Minibinder variants against a Micrococcaceae helix-turn-helix domain-containing protein

Target sequence: MLGVNALRTSILRYLALHPEGATSGAIGRDLDVDYRTVWRYLKEIETQGGVTSEQAEGKGQSDRWRVYKLNVDAREEAIQTYLKFLRGS

Starting binder, the first template: MSREAIRRMLAFLGNLLEIFAGGDRFVNRFVRALVADGYDEADARRKVRRSFRENAARFEREYDRLEAELQ

Folding the sequences together gives this model.
Amino acid sequence: MLGVNALRTSILRYLALHPEGATSGAIGRDLDVDYRTVWRYLKEIETQGGVTSEQAEGKGQSDRWRVYKLNVDAREEAIQTYLKFLRGS
Amino acid sequence: MSREAIRRMLAFLGNLLEIFAGGDRFVNRFVRALVADGYDEADARRKVRRSFRENAARFEREYDRLEAELQ
Repeated sequence: MLGVNALRTSILRYLALHPEGATSGAIGRDLDVDYRTVWRYLKEIETQGGVTSEQAEGKGQSDRWRVYKLNVDAREEAIQTYLKFLRGS
Repeated sequence: MSREAIRRMLAFLGNLLEIFAGGDRFVNRFVRALVADGYDEADARRKVRRSFRENAARFEREYDRLEAELQ
């Protein structure tokens, strides 16, 4: 299994490359990681504010169909904060 | 630090770690900002790449430390 930061980073990069969003199943298939592990990371990242999600229209209430997207505002804030750090170094 | 503050910091650090691993897409973003500040483009690129390399391990350790505090 990838380390916690390696898998987290891979999930976030995947979502950055898929602005339409993705389910935990899709991410798991493409990253070759068990979708339940991906789902656990996505829930924690969402609690932290790094991603957002919504239930897919016309699907049941199962978390399998929930679509996750990168929180682009949070990422932009991180970029601007690091740019300030870089300018002061 | 409150649990909420830790979660916000984890989100921030997680974004930085993805940025550092993101290759030229993010390097170019920072290079353009520094060139707009007046840096020579090659100097800006070297500064950005060195910064990403030097800080990746530090912020990864800080991420791990804060995550352990939540657990």

All structures and binding outcomes here are in silico predictions from a model, not measurements.

1. K47M edits binder helix 3, where Lys47 rests against target Leu86 and hydrogen-bonds to target Ser89, including its backbone. Predicted binding is diminished, and the template stays. Methionine keeps the Leu86 contact but cannot donate side-chain hydrogen bonds, so losing the links to Ser89 is the likely cost.

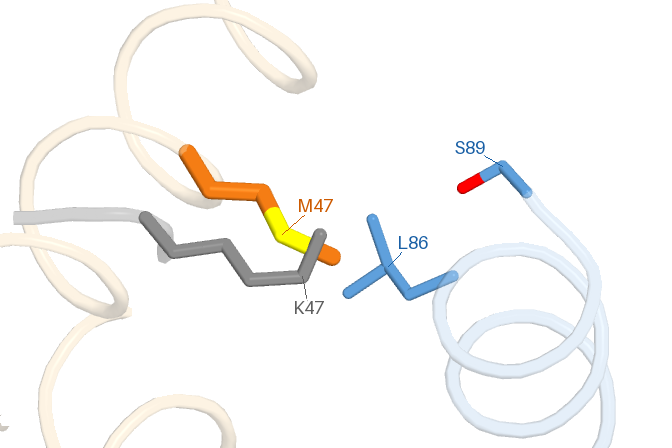
K47M beside target Leu86 and Ser89, with the old side chain gray, the new one orange and target residues blue. Here and below, any dashes link polar atoms that lie close in one sampled model; a bond that most other predictions lack is treated as absent in the text.

2. F12L replaces a helix 1 ring that lies against target Ala78 and Thr81. With this edit, the binder is expected to track the template closely, and it is not adopted. Leucine reaches both residues, and binder Ser51 adds a backbone hydrogen bond to target Tyr82. This patch seems to need hydrophobic cover rather than an aromatic ring.

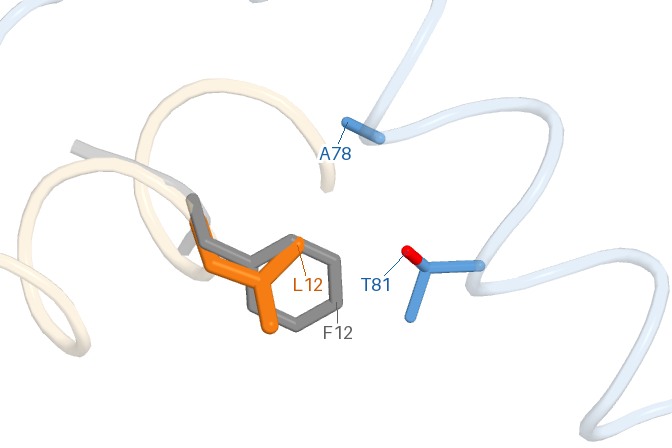
F12L with target Ala78 and Thr81.

3. K47R changes the lysine that meets target Leu86 and Ser89. My prediction is that binding is about unchanged, so Lys47 stays. Arginine gives up the packing against Leu86 but hydrogen-bonds to its backbone and keeps the bonds to Ser89. Set beside methionine, this suggests that a long hydrogen-bond donor matters more here than nonpolar contact.

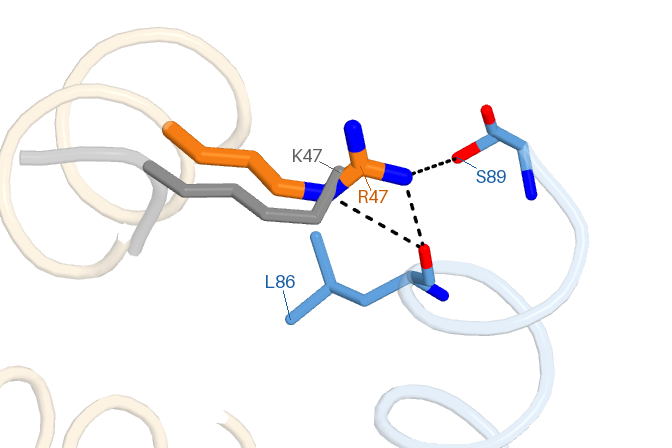
K47R with target Leu86 and Ser89.

4. L10F enlarges a helix 1 residue that leans on target Gln48. Modelled binding falls, and the edit is dropped. Phenylalanine still meets Gln48, but binder Asn15 and Leu16 lose target Ala78, while Ile19 gains it and Ser51 adds its backbone bond to target Tyr82. The ring may shift how helix 1 sits.

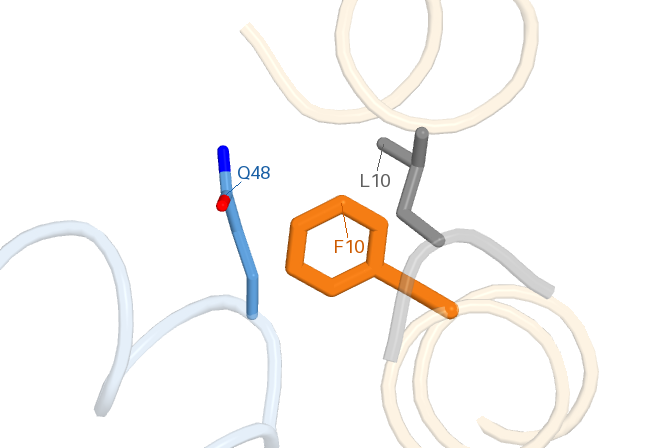
L10F with target Gln48.

5. S51I replaces a small helix 3 residue that hydrogen-bonds to target Tyr82. As long as it is included, the binder is predicted to underperform the template by a wide margin, and it is discarded. The model cannot place this variant reliably, so its contacts are unknown. Isoleucine removes the hydroxyl and adds branched bulk, either of which could disturb the fit around Tyr82.

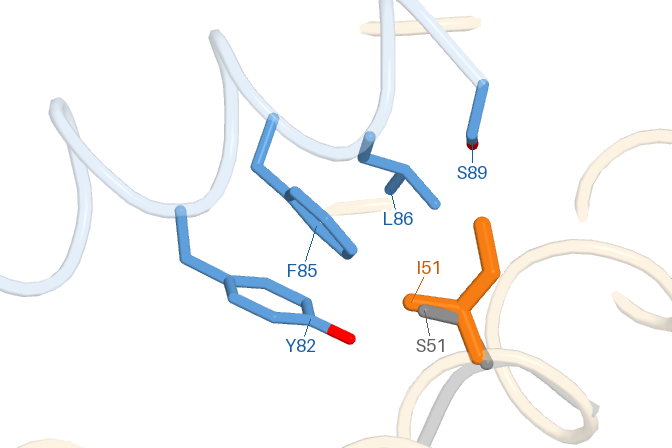
S51I laid onto the template's pose, with target Tyr82, Phe85, Leu86 and Ser89.

6. F12L, G14L and E18D come together on helix 1. Phe12 covers target Ala78 and Thr81, Gly14 grazes target Arg8 and Leu12, and Glu18 lies along target Thr9, Leu12 and Arg13. I expect the set to weaken binding, and none is kept. Binder Leu12 holds only Ala78, Leu14 presses against target Arg8 and Leu12, and Asp18 trades the glutamate's packing for a salt bridge to target Arg75. Binder Tyr63 loses Arg8, and Leu10 loses target Gln48. Since F12L alone is tolerated, suspicion falls on the other two edits, which cannot be separated.

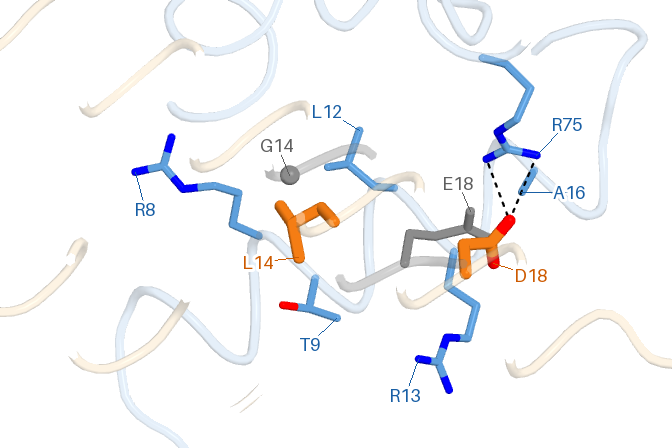
E18D and G14L with target Arg8, Thr9, Leu12, Arg13, Ala16 and Arg75.

7. Y63Q removes a helix 3 ring that contacts target Asn5 and Arg8 and hydrogen-bonds to the latter. Computed binding is diminished, so Tyr63 stays. Glutamine only brushes Arg8. It can form hydrogen bonds, but probably lacks the reach and broad face that tyrosine offers the arginine.

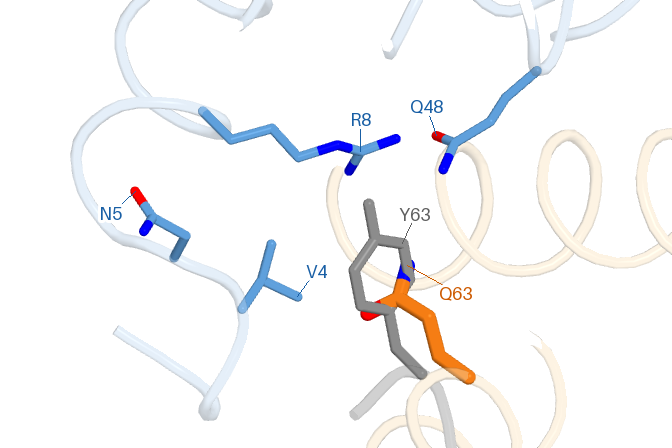
Y63Q with target Val4, Asn5, Arg8 and Gln48.

8. R8M edits the binder's own Arg8, on helix 1, which has no stable contact with the target. With it, the binder is predicted to fall behind the template, and it is not retained. Methionine makes no stable contact either, although binder Leu10 loses target Gln48 and Ile19 gains target Ala78. Direct contacts do not explain the result; the effect may run through the helix's position.

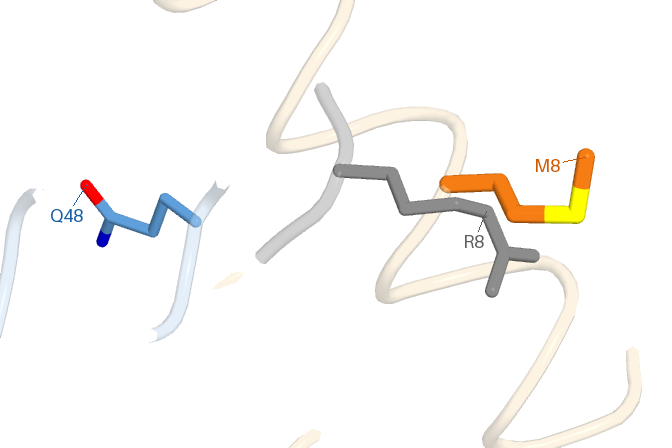
R8M with target Gln48.

9. F20Y adds a hydroxyl to a helix 1 ring that touches target Tyr82. My prediction is weaker binding, leaving the template in place. Tyr20 has no lasting target contact, and binder Asn55 loses its hydrogen bond to Tyr82. Those losses need not be the cause: a polar hydroxyl may simply fit poorly in these hydrophobic surroundings.

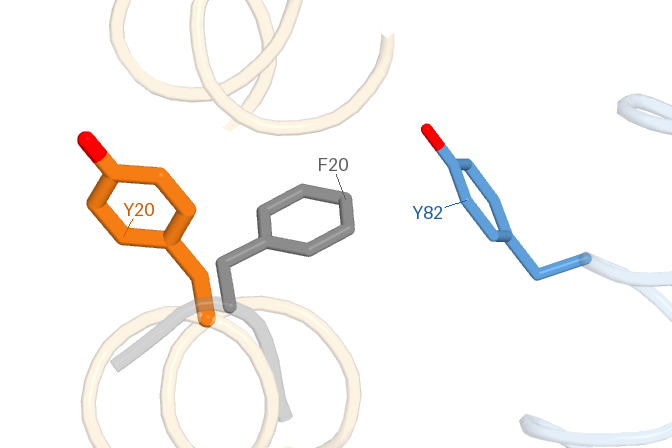
F20Y with target Tyr82.

10. L16F enlarges the helix 1 leucine that sits against target Ala78 and Tyr82. Predicted binding drops, and Leu16 stays. The ring keeps both partners and adds target Thr81, but binder Phe12 loses Ala78 and Thr81, and Asn15 loses target Arg75. Despite small gains at binder Ile19 and Ser51, the extra bulk appears to displace useful neighbours.

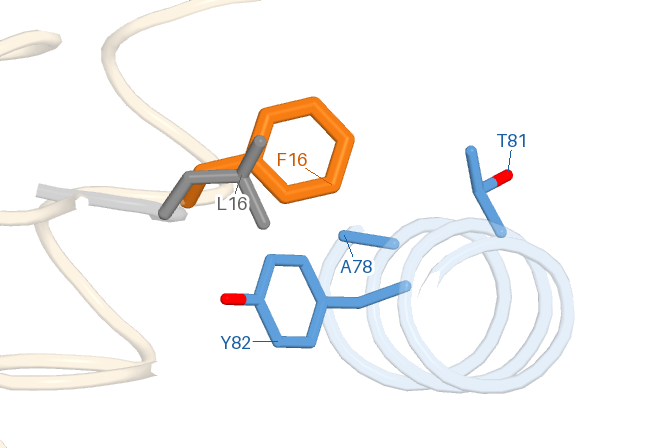
L16F with target Ala78, Thr81 and Tyr82.

11. L10I swaps the leucine against target Gln48 for its isomer. The variant is expected to underperform the template and is set aside. Isoleucine hardly reaches Gln48, perhaps because it branches closer to the backbone. Taken with L10F, this suggests that leucine's shape matters, beyond its hydrophobicity.

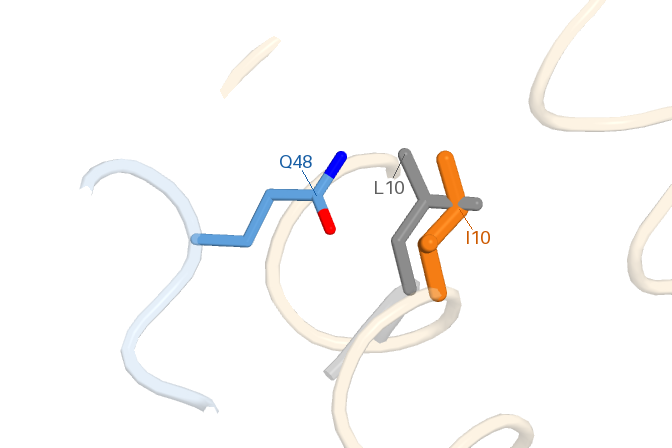
L10I with target Gln48.

12. F52L changes a helix 3 ring that flanks target Tyr82. I expect binding to stay about level, and Phe52 remains. Leucine keeps the contact, so aromatic stacking seems unnecessary here. Binder Glu18 gains a salt bridge to target Arg13 and Ser51 a backbone bond to Tyr82, while Asn15 loses target Ala78 and Lys47 its packing against target Leu86.

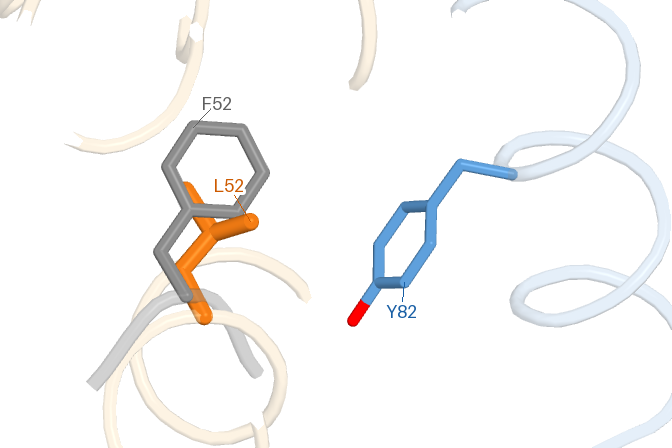
F52L with target Tyr82.

13. F20I, F59Y and E67K are made together. Phe20 on helix 1 and Phe59 on helix 3 both touch target Tyr82, while Glu67, near the end of helix 3, skims target Val4. Predicted binding is enhanced, and this variant becomes the template. Tyr59 keeps the Tyr82 contact, Ile20 has no steady target partner, and Lys67 lies against target Glu44 in a salt bridge. Binder Asn55 loses its bond to Tyr82. The losses match those of F20Y, so they evidently can be tolerated. The new charge pair is a tempting explanation, but this variant cannot assign credit.

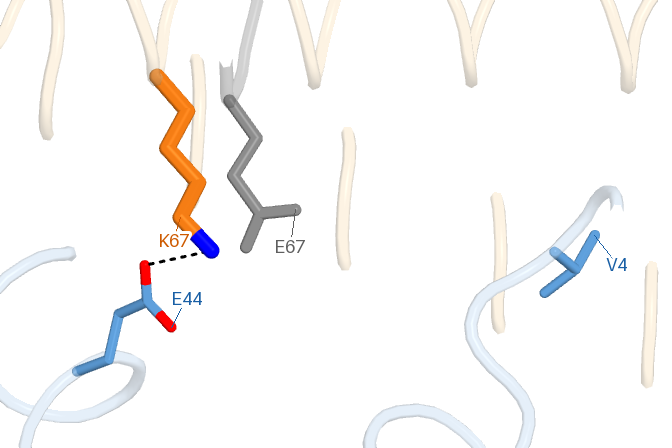
E67K with target Val4 and Glu44.

14. N15L replaces a polar helix 1 residue that rests on target Arg75. With this edit, the binder is predicted to outbind the template, and it is carried forward. Leucine keeps Arg75 and adds target Leu70 and Ala74, while binder Asp64 hydrogen-bonds to target Asn5. Those two side chains and the arginine's aliphatic stem form a nonpolar patch that probably suits leucine better than an amide.

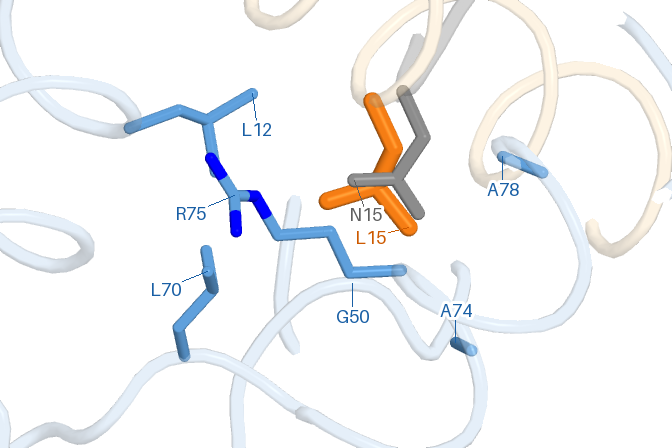
N15L with target Leu12, Gly50, Leu70, Ala74, Arg75 and Ala78.

15. L34A trims a helix 2 residue that, in the current template, only grazes target Arg87. My prediction is a severe loss of binding, and Leu34 stays. No dependable pose emerges. So faint a contact does not explain so large an effect, and the leucine may instead support the packing of the binder's own helices.

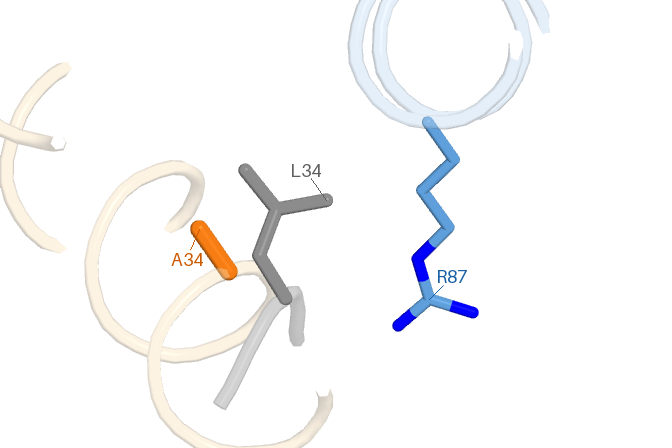
L34A with target Arg87.

16. K47I, V48F and N55F all fall on helix 3. Lys47 hydrogen-bonds to target Leu86 and Ser89, Val48 lightly touches Leu86, and Asn55 brushes target Tyr82 and Phe85. Modelled binding is sharply diminished, and all three are dropped. The complex is too uncertain to yield contacts. Losing the donor at position 47 fits the K47M result, and two added rings could cause crowding, but no single edit can be blamed.

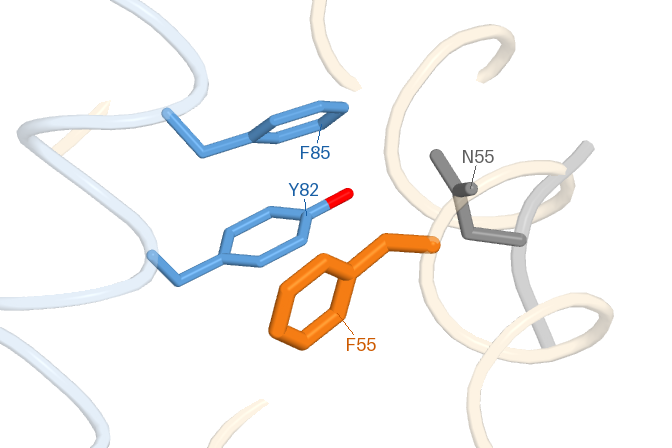
N55F laid onto the template's pose, with target Tyr82 and Phe85.

17. F26M changes a helix 2 ring that lies against target Arg75. With it, the binder is expected to outbind the template, and the variant takes over that role. Methionine settles on target Ile79 instead. Binder Leu16, Ala21 and Glu60 pick up target Ala78, Arg13 and Asn5, respectively. A flexible nonpolar chain may let the whole binder seat more closely than the rigid ring does.

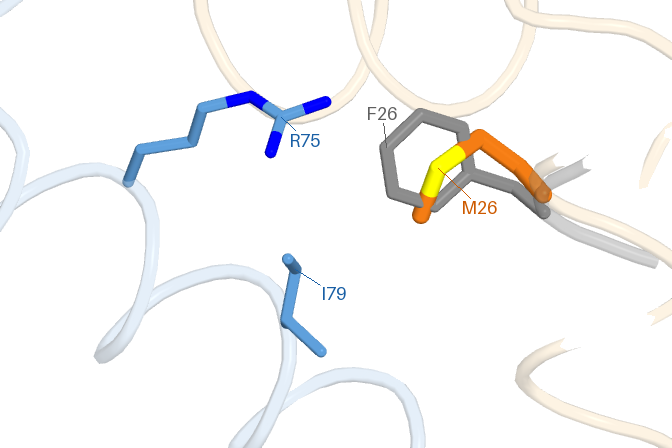
F26M with target Arg75 and Ile79.

18. K67E reverses the charge of the lysine paired with target Glu44, restoring the starting residue. I expect essentially unchanged binding, and the template keeps Lys67. Glutamate finds no steady partner, so the salt bridge seems to contribute little. The gain in variant 13 therefore more probably comes from F20I, F59Y or both.

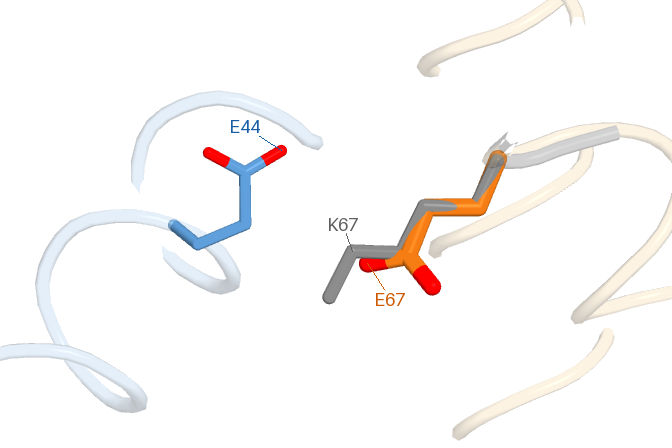
K67E with target Glu44.

19. Y63N shortens the tyrosine that now rests on target Arg8 and hydrogen-bonds to target Gln48. Predicted binding is diminished, and the edit is not kept. Asparagine scarcely reaches target Asn5. Binder Ala21 loses target Arg13 and Lys67 its salt bridge, although Arg7 gains Gln48. As with glutamine, a smaller amide seems unable to replace the ring.

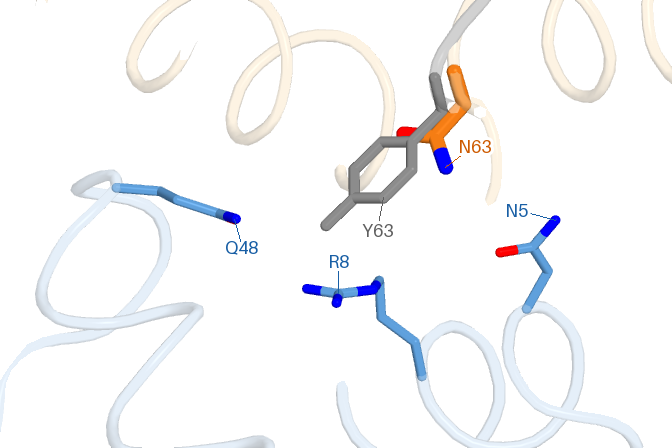
Y63N with target Asn5, Arg8 and Gln48.

The best design is variant 17, which carries N15L, F20I, F26M, F59Y and E67K. It is predicted to bind far better than the starting binder, with a confidently modelled interface.

Final sequence: MSREAIRRMLAFLGLLLEIIAGGDRMVNRFVRALVADGYDEADARRKVRRSFRENAARYEREYDRLKAELQ

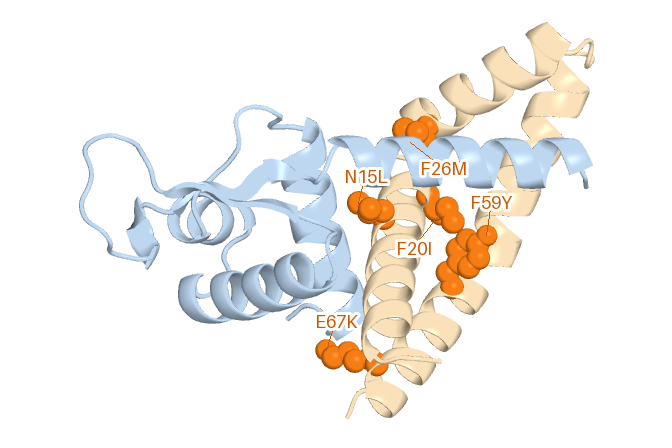
The final complex, with the target pale blue, the binder pale orange and side chains that differ from the start as orange spheres.

The predictions favor a binder that covers the target helix from Ala74 to Leu86 with closely fitted hydrophobic side chains. Leucine at binder position 15 suits Ala74 and Arg75, and methionine at 26 suits Ile79, which Ile19 and Phe30 also cover. Leucine is preferred to phenylalanine at 16, while either serves at 12 and 52. Target Tyr82 is the hub, surrounded by binder Leu16, Phe30, Phe52 and Tyr59 and hydrogen-bonded by the small Ser51. Ile20 and Tyr59 are best kept together, since their contributions are unresolved.

At the edges, the predictions favor lysine or arginine at binder position 47 for target Leu86 and Ser89, tyrosine at 63 for target Arg8 and Gln48, and leucine at 10 for Gln48. The charge at 67 appears to matter little. They disfavor phenylalanine at 10 or 16, isoleucine at 10 or 51, tyrosine at 20, a nonpolar residue at 47 and amides at 63. They also favor keeping binder Arg8 and especially Leu34, although neither makes much contact with the target.